Reading a nanobody against a DUF3088 protein, change by change

The target is a DUF3088 domain-containing protein from the Bacteroidota/Chlorobiota group: MKKLFLLKADFQDASRADGKRYFCPDCVMIEGLLSYYPRLLNELEVKYVNFARPRPALVDLLGEENQSCPVLVLENGTFINDTNEIIRHLTENHKIGYSH
The starting binder is a nanobody, numbered straight along its chain: EVQLLESGGGLVQPGGSLRLSCAASGRTSDLLLMGWFRQAPGKGREFVATITVRGGTTYYGDSVKGRFTISRDNSKNTAYLQMNSLRAEDTAVYYCAALSKSKVTNLPGDEMDYWGQGTQVTVSS

The two are predicted to dock like this:
Amino acid sequence: MKKLFLLKADFQDASRADGKRYFCPDCVMIEGLLSYYPRLLNELEVKYVNFARPRPALVDLLGEENQSCPVLVLENGTFINDTNEIIRHLTENHKIGYSH
Amino acid sequence: EVQLLESGGGLVQPGGSLRLSCAASGRTSDLLLMGWFRQAPGKGREFVATITVRGGTTYYGDSVKGRFTISRDNSKNTAYLQMNSLRAEDTAVYYCAALSKSKVTNLPGDEMDYWGQGTQVTVSS
């Protein structure tokens, strides 16, 4: 089963020291697809990671230089970490609508 | 650049075993994933098994699960494929393949960065 890694929403960024809470816009876009096409939850293993680095699950699979989210890990261990390419893959292989 | 050299192919009877090796040389510090694909006559290239270099996580194609085991010796930059309970349908050219940490977006036909020359496995009575 493919693994989809997303950042948990409502995180703080210690580098900004502002007390504000944030979300990842690209991850929100993918969350929107999960909401529109909830059958994806039966075809993908969705995992949420904390903002702070290191992100051990990603480091163990993809190395220290590939910790960004969103990322889709395929069933052969290769991965897609570009949001638009993730959406394209889901359209072509998981029967969701096309991005307009 | 990375070079991949497969060995261990050959002729074996049904139910037999073989062990393939894939030695990586060159800029191996950038490798994320190593494994095997195979191509039988008249068929497309099929995923067999991969292993992550750092975490040792393994992936298997459905047709080989429970019969094949992939492993890696980090000190030798060498991956191994133990093939047990071999069947006639396992007859193919087996290609070692590897993914570099610099290749982060995959398209069809570009899943792996480096490919070996292939080793023939023939399962026949």
Every structure and every verdict on binding below comes from computed interface predictions, not from experiments, so whether any of these designs really binds is unknown.

Q: The parent is the starting design. What happens with Thr52Asn, in the binder's second loop (CDR2)?

A: Thr52Asn comes out behind in the prediction, and the parent stays. Thr52 only grazes the target's Asp60 and Leu61, whereas Asn52 uses its side chain to hydrogen-bond the backbone of Leu61. The binder's Leu32 also gains contact with the target's Leu62, but Arg54 lets go of the target's Val59. One new hydrogen bond evidently doesn't guarantee a better prediction; the contacts don't fully explain the loss.

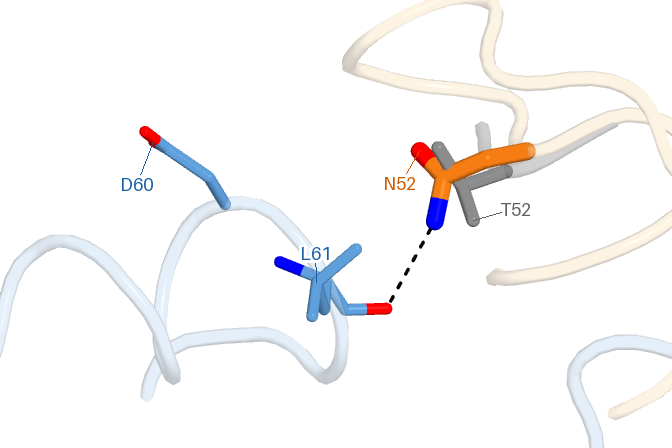
Close-up of Thr52Asn, with the old side chain in gray, the new one in orange and the target's Asp60 and Leu61 in blue. Throughout, dashed lines are the polar contacts of just the one model drawn; the text counts only contacts that most of the models share.

Q: What if the same parent takes three changes at once: Gly55Ser in CDR2, with Lys101Ala and Asp110Gly in the long third loop (CDR3)?

A: The calculation neither favors nor disfavors this trio; it lands level with the parent, which stays. Ser55 now rests against the target's Asp60 and hydrogen-bonds its backbone. Ala101 gives up the salt bridge Lys101 made with the target's Glu65. Gly110, where Asp110 had no steady contact, bonds through its own backbone to Thr78 and to the backbone of Phe79. Gains and losses may offset each other, but the round cannot separate the three.

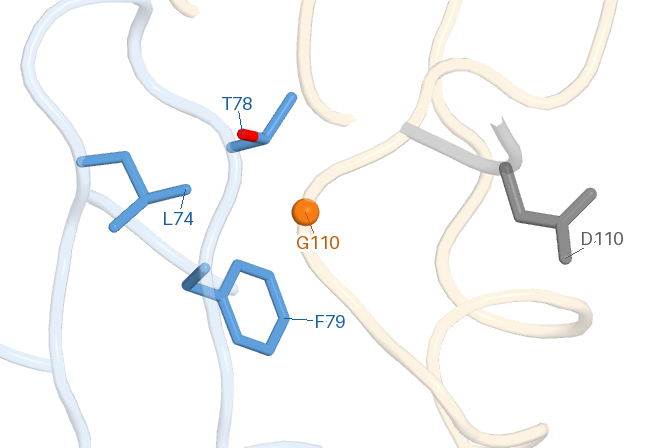
Close-up of Asp110Gly, with the old binder laid onto the new pose, beside the target's Leu74, Thr78 and Phe79.

Q: How does Asn106Arg, in CDR3, fare on the starting design?

A: It is disfavored by the calculation, and the parent stays. Asn106 lightly touches the target's Thr78, Phe79 and Ile80; Arg106 holds no steady contact at all. A likely reason is that a long, charged side chain finds little to suit it beside the nonpolar Phe79 and Ile80.

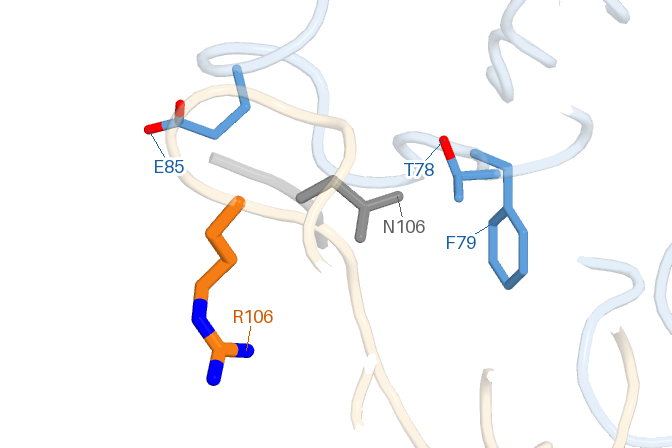
Close-up of Asn106Arg, with the target's Thr78, Phe79 and Glu85.

Q: The parent is still the starting design. What do Thr52Asn, Gly55Ser and Lys101Ala do together?

A: Together they come out ahead in the prediction, and all three are carried forward in a new parent. Asn52 again hydrogen-bonds the backbone of the target's Leu61, while Ser55 stays only in light contact with Asp60. Ala101 loses the salt bridge of Lys101 but keeps touching Glu65, and its backbone bonds to Asn66. The binder's Arg54 now pairs with Glu65 instead, perhaps because the competing lysine charge is gone. Some contacts are lost: Leu32 trades Phe79 for Leu62, Arg54 leaves Val59 and Thr57 leaves Leu61. Since Thr52Asn alone falls behind, the gain depends on the company it keeps, and the credit is shared.

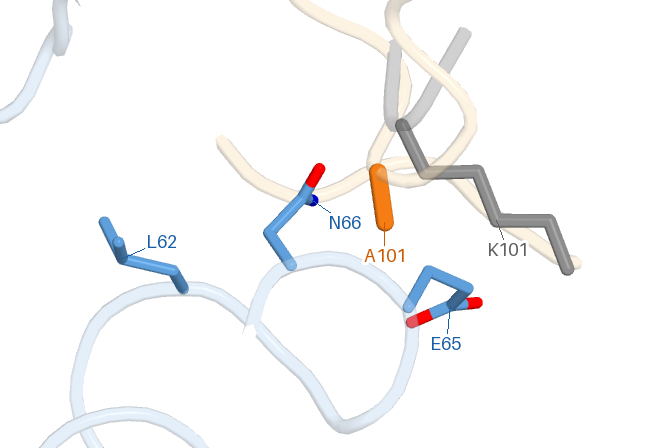
Close-up of Lys101Ala, with the target's Leu62, Glu65 and Asn66.

Q: On this new parent, what does Thr50Ala in CDR2 do?

A: The predicted effect is strongly negative, so the parent stays. Thr50 uses its side chain to hydrogen-bond the backbone of the target's Asn76. Ala50 has no polar group to do so and merely brushes Asn76. As a single change, this suggests that the small hydroxyl matters a good deal to the prediction.

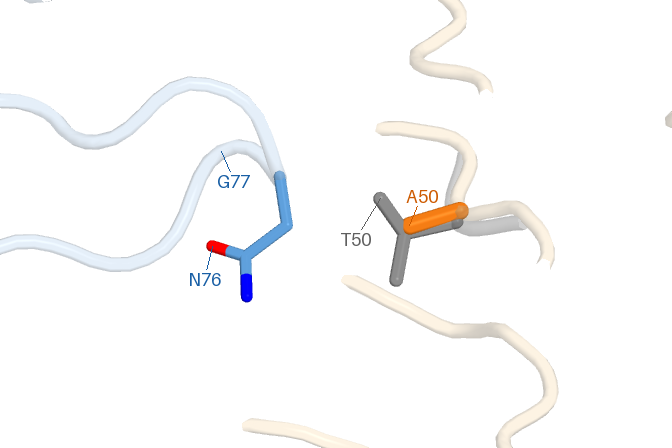
Close-up of Thr50Ala, with the target's Asn76 and Gly77.

Q: What about Thr50Trp in CDR2 together with Leu99His and Gly109Ser in CDR3?

A: This trio falls far behind in the prediction, and the parent stays. The model no longer settles on a reliable way for the binder to sit, so no new contacts can be read. At stake are the hydrogen bond from Thr50 to the backbone of Asn76, the nonpolar contact of Leu99 with Thr78 and Phe79, and the light touch of Gly109 nearby. Tryptophan cannot make threonine's hydroxyl bond and is far larger, which may contribute, but the blame cannot be divided.

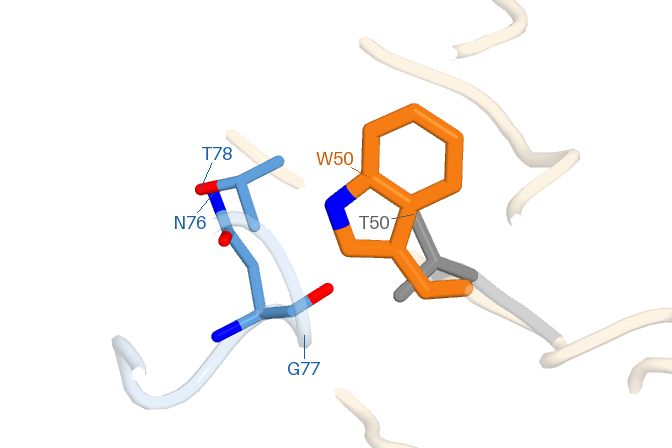
Close-up of Thr50Trp, with the variant laid onto the earlier design's pose, near the target's Asn76, Gly77 and Thr78.

Q: And Arg54Tyr and Tyr59Glu in CDR2, joined by Met112Lys in CDR3?

A: The calculation disfavors the set by a wide margin; the parent stays. The binding pose becomes too uncertain to interpret. In the parent, Arg54 forms a salt bridge with the target's Glu65, and Tyr59 lies against Glu75, Asn76 and Gly77, while Met112 just meets Thr78. Tyr54 carries no positive charge, and Glu59 would bring a negative one close to Glu75, so lost attraction and added repulsion are plausible causes.

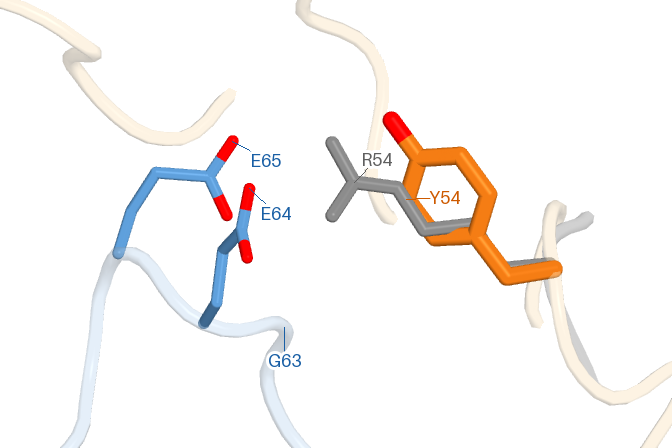
Close-up of Arg54Tyr, with the variant laid onto the earlier design's pose, near the target's Gly63, Glu64 and Glu65.

Q: Can the parent take Thr50Leu in CDR2 with Ala101Leu and Val104Tyr in CDR3?

A: The predicted effect is negative, and large, so the parent stays. Once more the prediction offers no dependable arrangement at the interface. Leu50 cannot replace the hydrogen bond that Thr50's side chain gives to Asn76, a cost that fits the result for Thr50Ala. Ala101 touches Glu65 and bonds to Asn66 through its backbone, while Val104 has no steady target contact; their shares in the loss stay unknown.

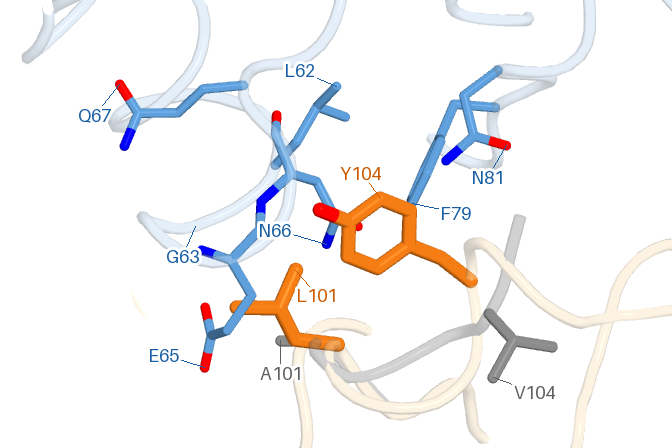
Close-up of Ala101Leu and Val104Tyr, with the variant laid onto the earlier design's pose, near target residues including Glu65, Asn66 and Phe79.

Q: What does Leu32Phe, a single change in the binder's first loop (CDR1), do to the parent?

A: It comes out far behind in the prediction, and the parent stays. Leu32 sits against the target's Leu62, a match of two nonpolar side chains. Phe32 is nonpolar too, yet the modelled complex loses its clear pose. The bulkier ring may simply be too large for this spot.

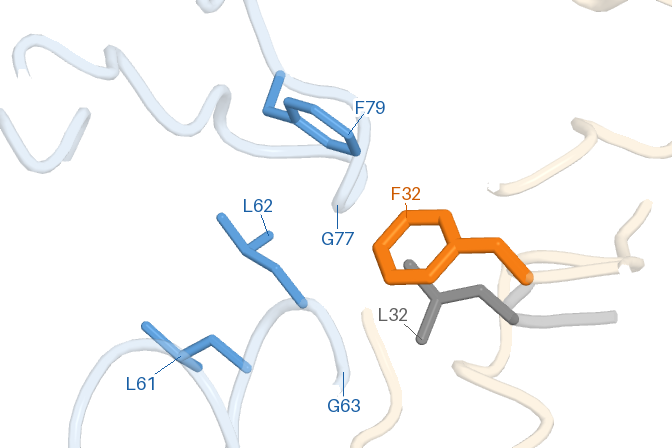
Close-up of Leu32Phe, with the target's Leu61, Leu62, Gly63, Gly77 and Phe79.

Q: Does Leu32Phe behave differently alongside Thr105Leu and Asp110Leu, both in CDR3?

A: No: the combination is heavily disfavored by the calculation, and the parent stays. No trustworthy pose emerges here either. Thr105 has no steady target contact to lose, and Asp110 lies against the target's Leu74. Because Leu32Phe alone already does great harm in the prediction, this round says little about the two added leucines, except that they don't rescue it.

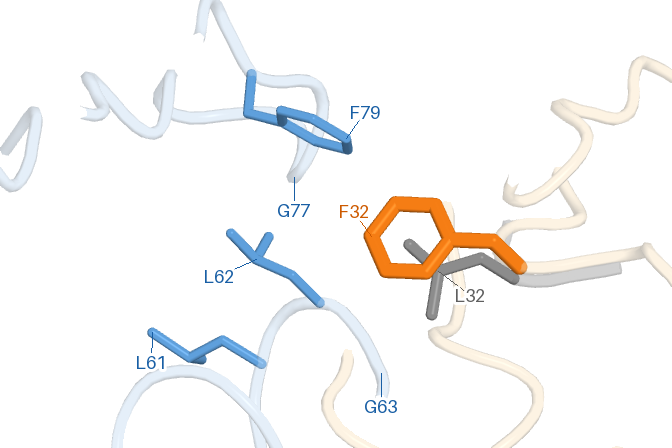
Close-up of Leu32Phe in the three-change variant, with the target's Leu61, Leu62, Gly63, Gly77 and Phe79.

Q: In CDR2, what follows from Ser55Val?

A: Ser55Val comes out behind in the prediction, so the parent stays. Val55 lies more fully against the target's Asp60 than Ser55 does, and Leu32 regains Phe79. Meanwhile the binder's Lys103 loses both its contact with Phe79 and the hydrogen bond from its side chain to that residue's backbone. A nonpolar side chain gains little from a charged aspartate, which may be why the extra contact doesn't pay.

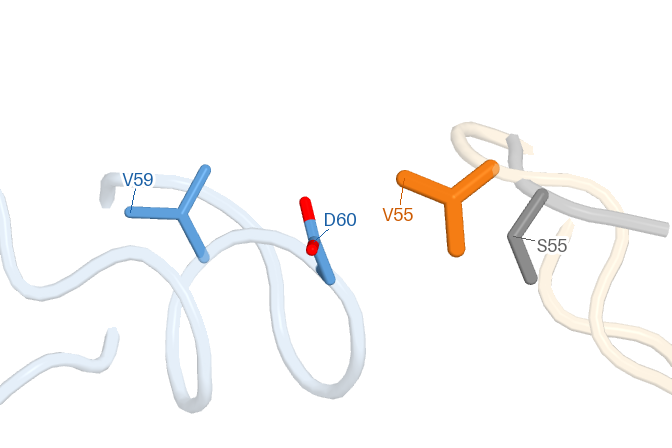
Close-up of Ser55Val, with the target's Val59 and Asp60.

Q: What if position 101 in CDR3 returns to its original residue, through Ala101Lys?

A: The predicted effect is strongly negative, and the parent keeps its alanine. At position 101 itself the listed contacts are unchanged: both residues touch Glu65 and bond to Asn66 through their backbone. The differences lie elsewhere, as Lys103 lets go of Phe79 while Leu32 gains Phe79 and Asn106 gains Glu85. Lost anchoring by Lys103 may be part of the cause, but the contacts don't account for so large a drop.

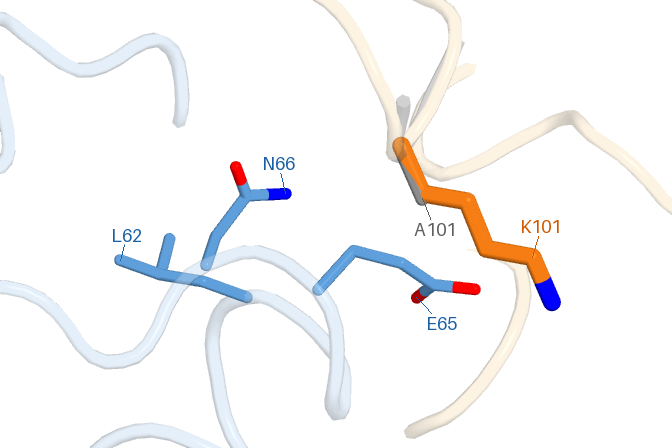
Close-up of Ala101Lys, with the target's Leu62, Glu65 and Asn66.

Q: How does the parent respond to Leu32Lys in CDR1, Tyr59Leu in CDR2 and Ala101Leu in CDR3?

A: It is far better off without them, according to the calculation, and it stays. The variant has no clearly defined pose. Lys32 would set a charge where Leu32 meets the nonpolar Leu62, and Leu59 lacks the aromatic ring that Tyr59 lays along Glu75, Asn76 and Gly77. Either could hurt, as could the larger side chain at 101; the round doesn't tell them apart.

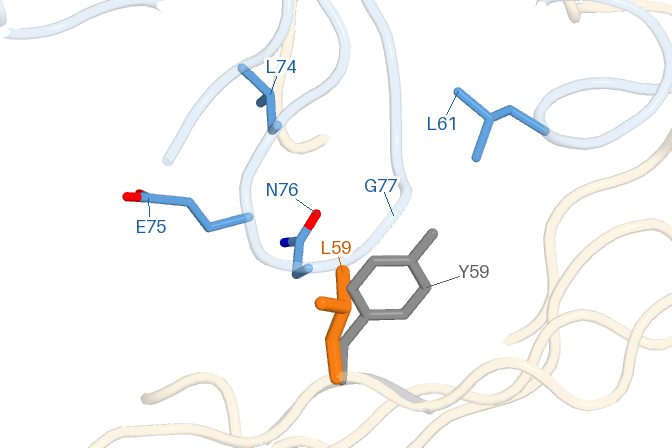
Close-up of Tyr59Leu, with the variant laid onto the earlier design's pose, near the target's Leu61, Leu74, Glu75, Asn76 and Gly77.

Q: And Arg54Gln and Tyr59His in CDR2, with Gly109Ile in CDR3?

A: These changes land far behind in the prediction, leaving the parent in place. Here, too, the modelled binder has no firm position. Gln54 is polar but uncharged, so it cannot keep Arg54's salt bridge with the target's Glu65. His59 has a smaller ring than Tyr59, and Ile109 adds bulk where Gly109 only skims Thr78, Phe79 and Ile80. The lost charge pairing is a reasonable suspect, not an isolated cause.

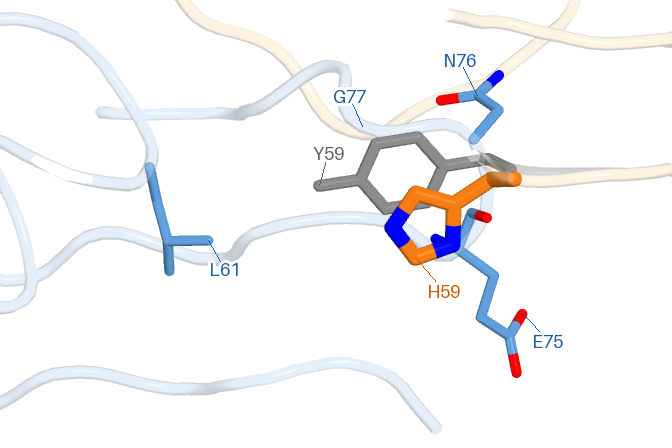
Close-up of Tyr59His, with the variant laid onto the earlier design's pose, near the target's Leu61, Glu75, Asn76 and Gly77.

Q: What does Asp110Gly do in CDR3 when it is the only change?

A: Asp110Gly is favored by the calculation and is carried forward, giving a new parent. Asp110 lies against the target's Leu74, a poor partner for a charged side chain. Gly110 drops that contact and instead bonds through its backbone to Thr78 and to the backbone of Phe79. Removing the side chain probably lets the loop make these bonds.

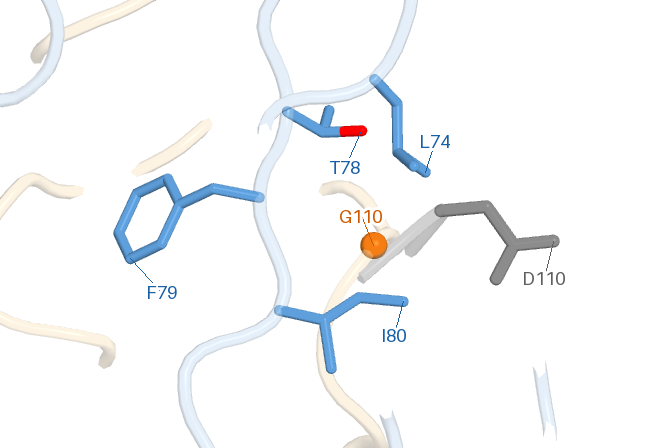
Close-up of Asp110Gly, with the target's Leu74, Thr78, Phe79 and Ile80.

Q: On the newest parent, what do Asn52Ser in CDR2 and Ala101Lys and Leu107Thr in CDR3 do?

A: The prediction puts them far behind, and the parent stays. Ser52 loses the hydrogen bond that Asn52 makes to the backbone of Leu61, and the salt bridge between Arg54 and Glu65 disappears. Lys101 keeps its backbone bond to Asn66 and touches Glu65; position 107 has no steady contact either way. Gly109 gains a backbone bond to Glu85, and the binder's Asp30 no longer sits near the like-charged Glu65, yet neither makes up the difference. Ala101Lys was already costly alone, so the other two can't be judged.

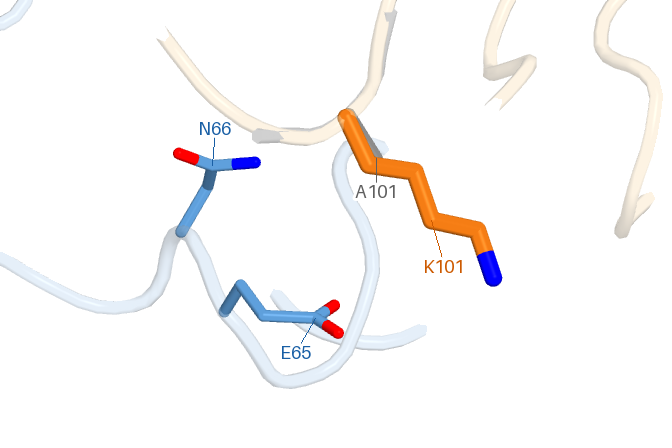
Close-up of Ala101Lys in the three-change variant, with the target's Glu65 and Asn66.

Q: What comes of Ser55His in CDR2?

A: Ser55His is disfavored by the calculation, and the parent stays. His55 settles against the target's Asp60, which Ser55 only skims, and Ala101 gains contact with Glu65. As with Ser55Val, more contact at Asp60 brings no predicted benefit. Nothing in the contacts shows why.

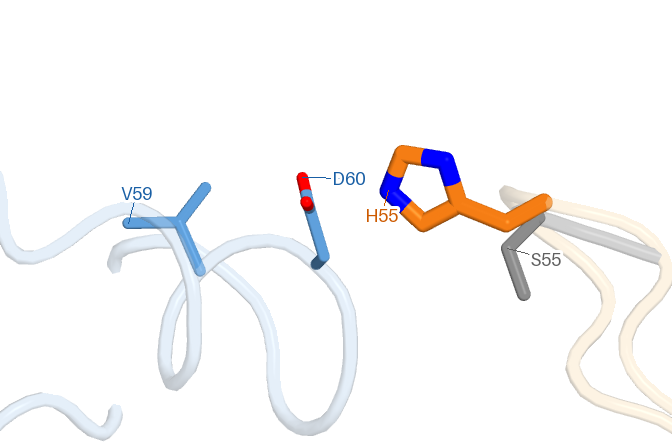
Close-up of Ser55His, with the target's Val59 and Asp60.

Q: What is the effect of Tyr59Trp in CDR2 with Lys103Leu and Gly110Leu in CDR3?

A: The predicted effect is negative, and the parent stays. Trp59 keeps Tyr59's contacts with Asn76 and Gly77 and adds Glu75. Leu103, however, loses Lys103's hold on Phe79, including the hydrogen bond to its backbone, and Leu110 loses both backbone bonds of Gly110. Asn106 picks up Asp82. The lost hydrogen bonds are the likelier cause, though the changes aren't tested apart.

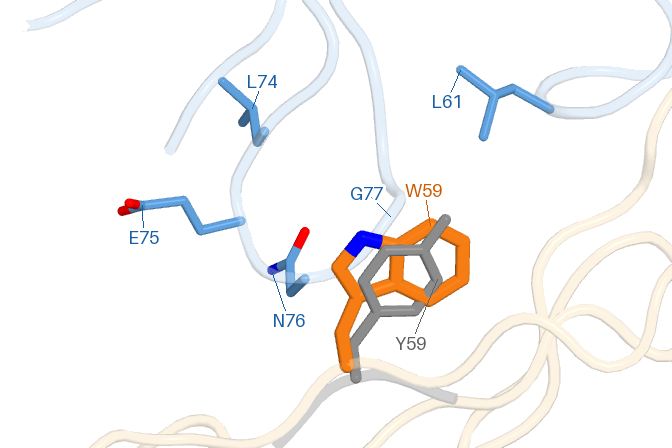
Close-up of Tyr59Trp, with the target's Leu61, Leu74, Glu75, Asn76 and Gly77.

Q: And Tyr59Asp, alone in CDR2?

A: It comes out far behind in the prediction, and the parent stays. Tyr59 covers the target's Asn76 and Gly77 with an aromatic ring; with Asp59, no convincing pose remains. The small, negatively charged side chain gives up that surface and sits in an area that includes the acidic Glu75, so repulsion may add to the loss.

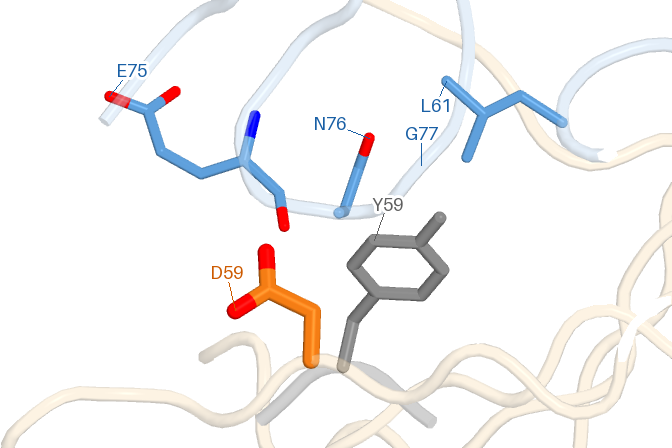
Close-up of Tyr59Asp, with the target's Leu61, Glu75, Asn76 and Gly77.

The overall best is therefore the parent that carries Thr52Asn, Gly55Ser, Lys101Ala and Asp110Gly. It is predicted to be far better than the starting design, with a confident modelled interface: EVQLLESGGGLVQPGGSLRLSCAASGRTSDLLLMGWFRQAPGKGREFVATINVRSGTTYYGDSVKGRFTISRDNSKNTAYLQMNSLRAEDTAVYYCAALSASKVTNLPGGEMDYWGQGTQVTVSS

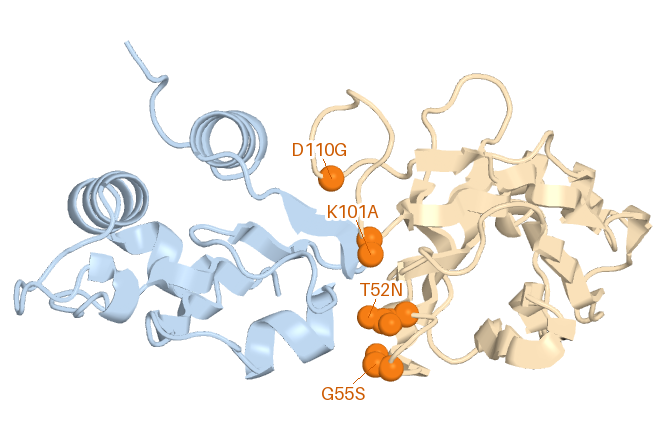
The whole final complex, with the target in pale blue, the binder in pale orange and the side chains that differ from the start as orange spheres.

Q: What, then, does this target want from a binder?

A: The predictions favor a nonpolar core with precise polar contacts around it. In the binder, Leu32 meets the target's Leu62, while Leu33 and Leu99 cover Gly77, Thr78 and Phe79. Position 32 wants leucine rather than the larger phenylalanine; Leu33 was never varied, and Leu99 was changed only in company. Position 50 wants a small side chain that can hydrogen-bond the backbone of Asn76, as threonine does. Position 59 wants a broad aromatic residue: aspartate fails alone, and tryptophan keeps the contacts but remains unproven. Position 54 probably wants a positive charge for the acidic Glu64 and Glu65, though its replacements were tested only in groups.

Glycine at 110 is the clearest single gain, since it frees the backbone to bond with Thr78 and Phe79. Alanine at 101 is favored over lysine in the improved design, despite the salt bridge lysine first made. Asparagine at 52 helps only in company, and serine at 55 does better than valine or histidine, though its advantage over glycine isn't isolated. Lys103 looks worth keeping for its bond to the backbone of Phe79. What to avoid, as far as the predictions go, is negative charge at 59, extra bulk at 32, arginine at 106, and the assumption that more contact always means a better design.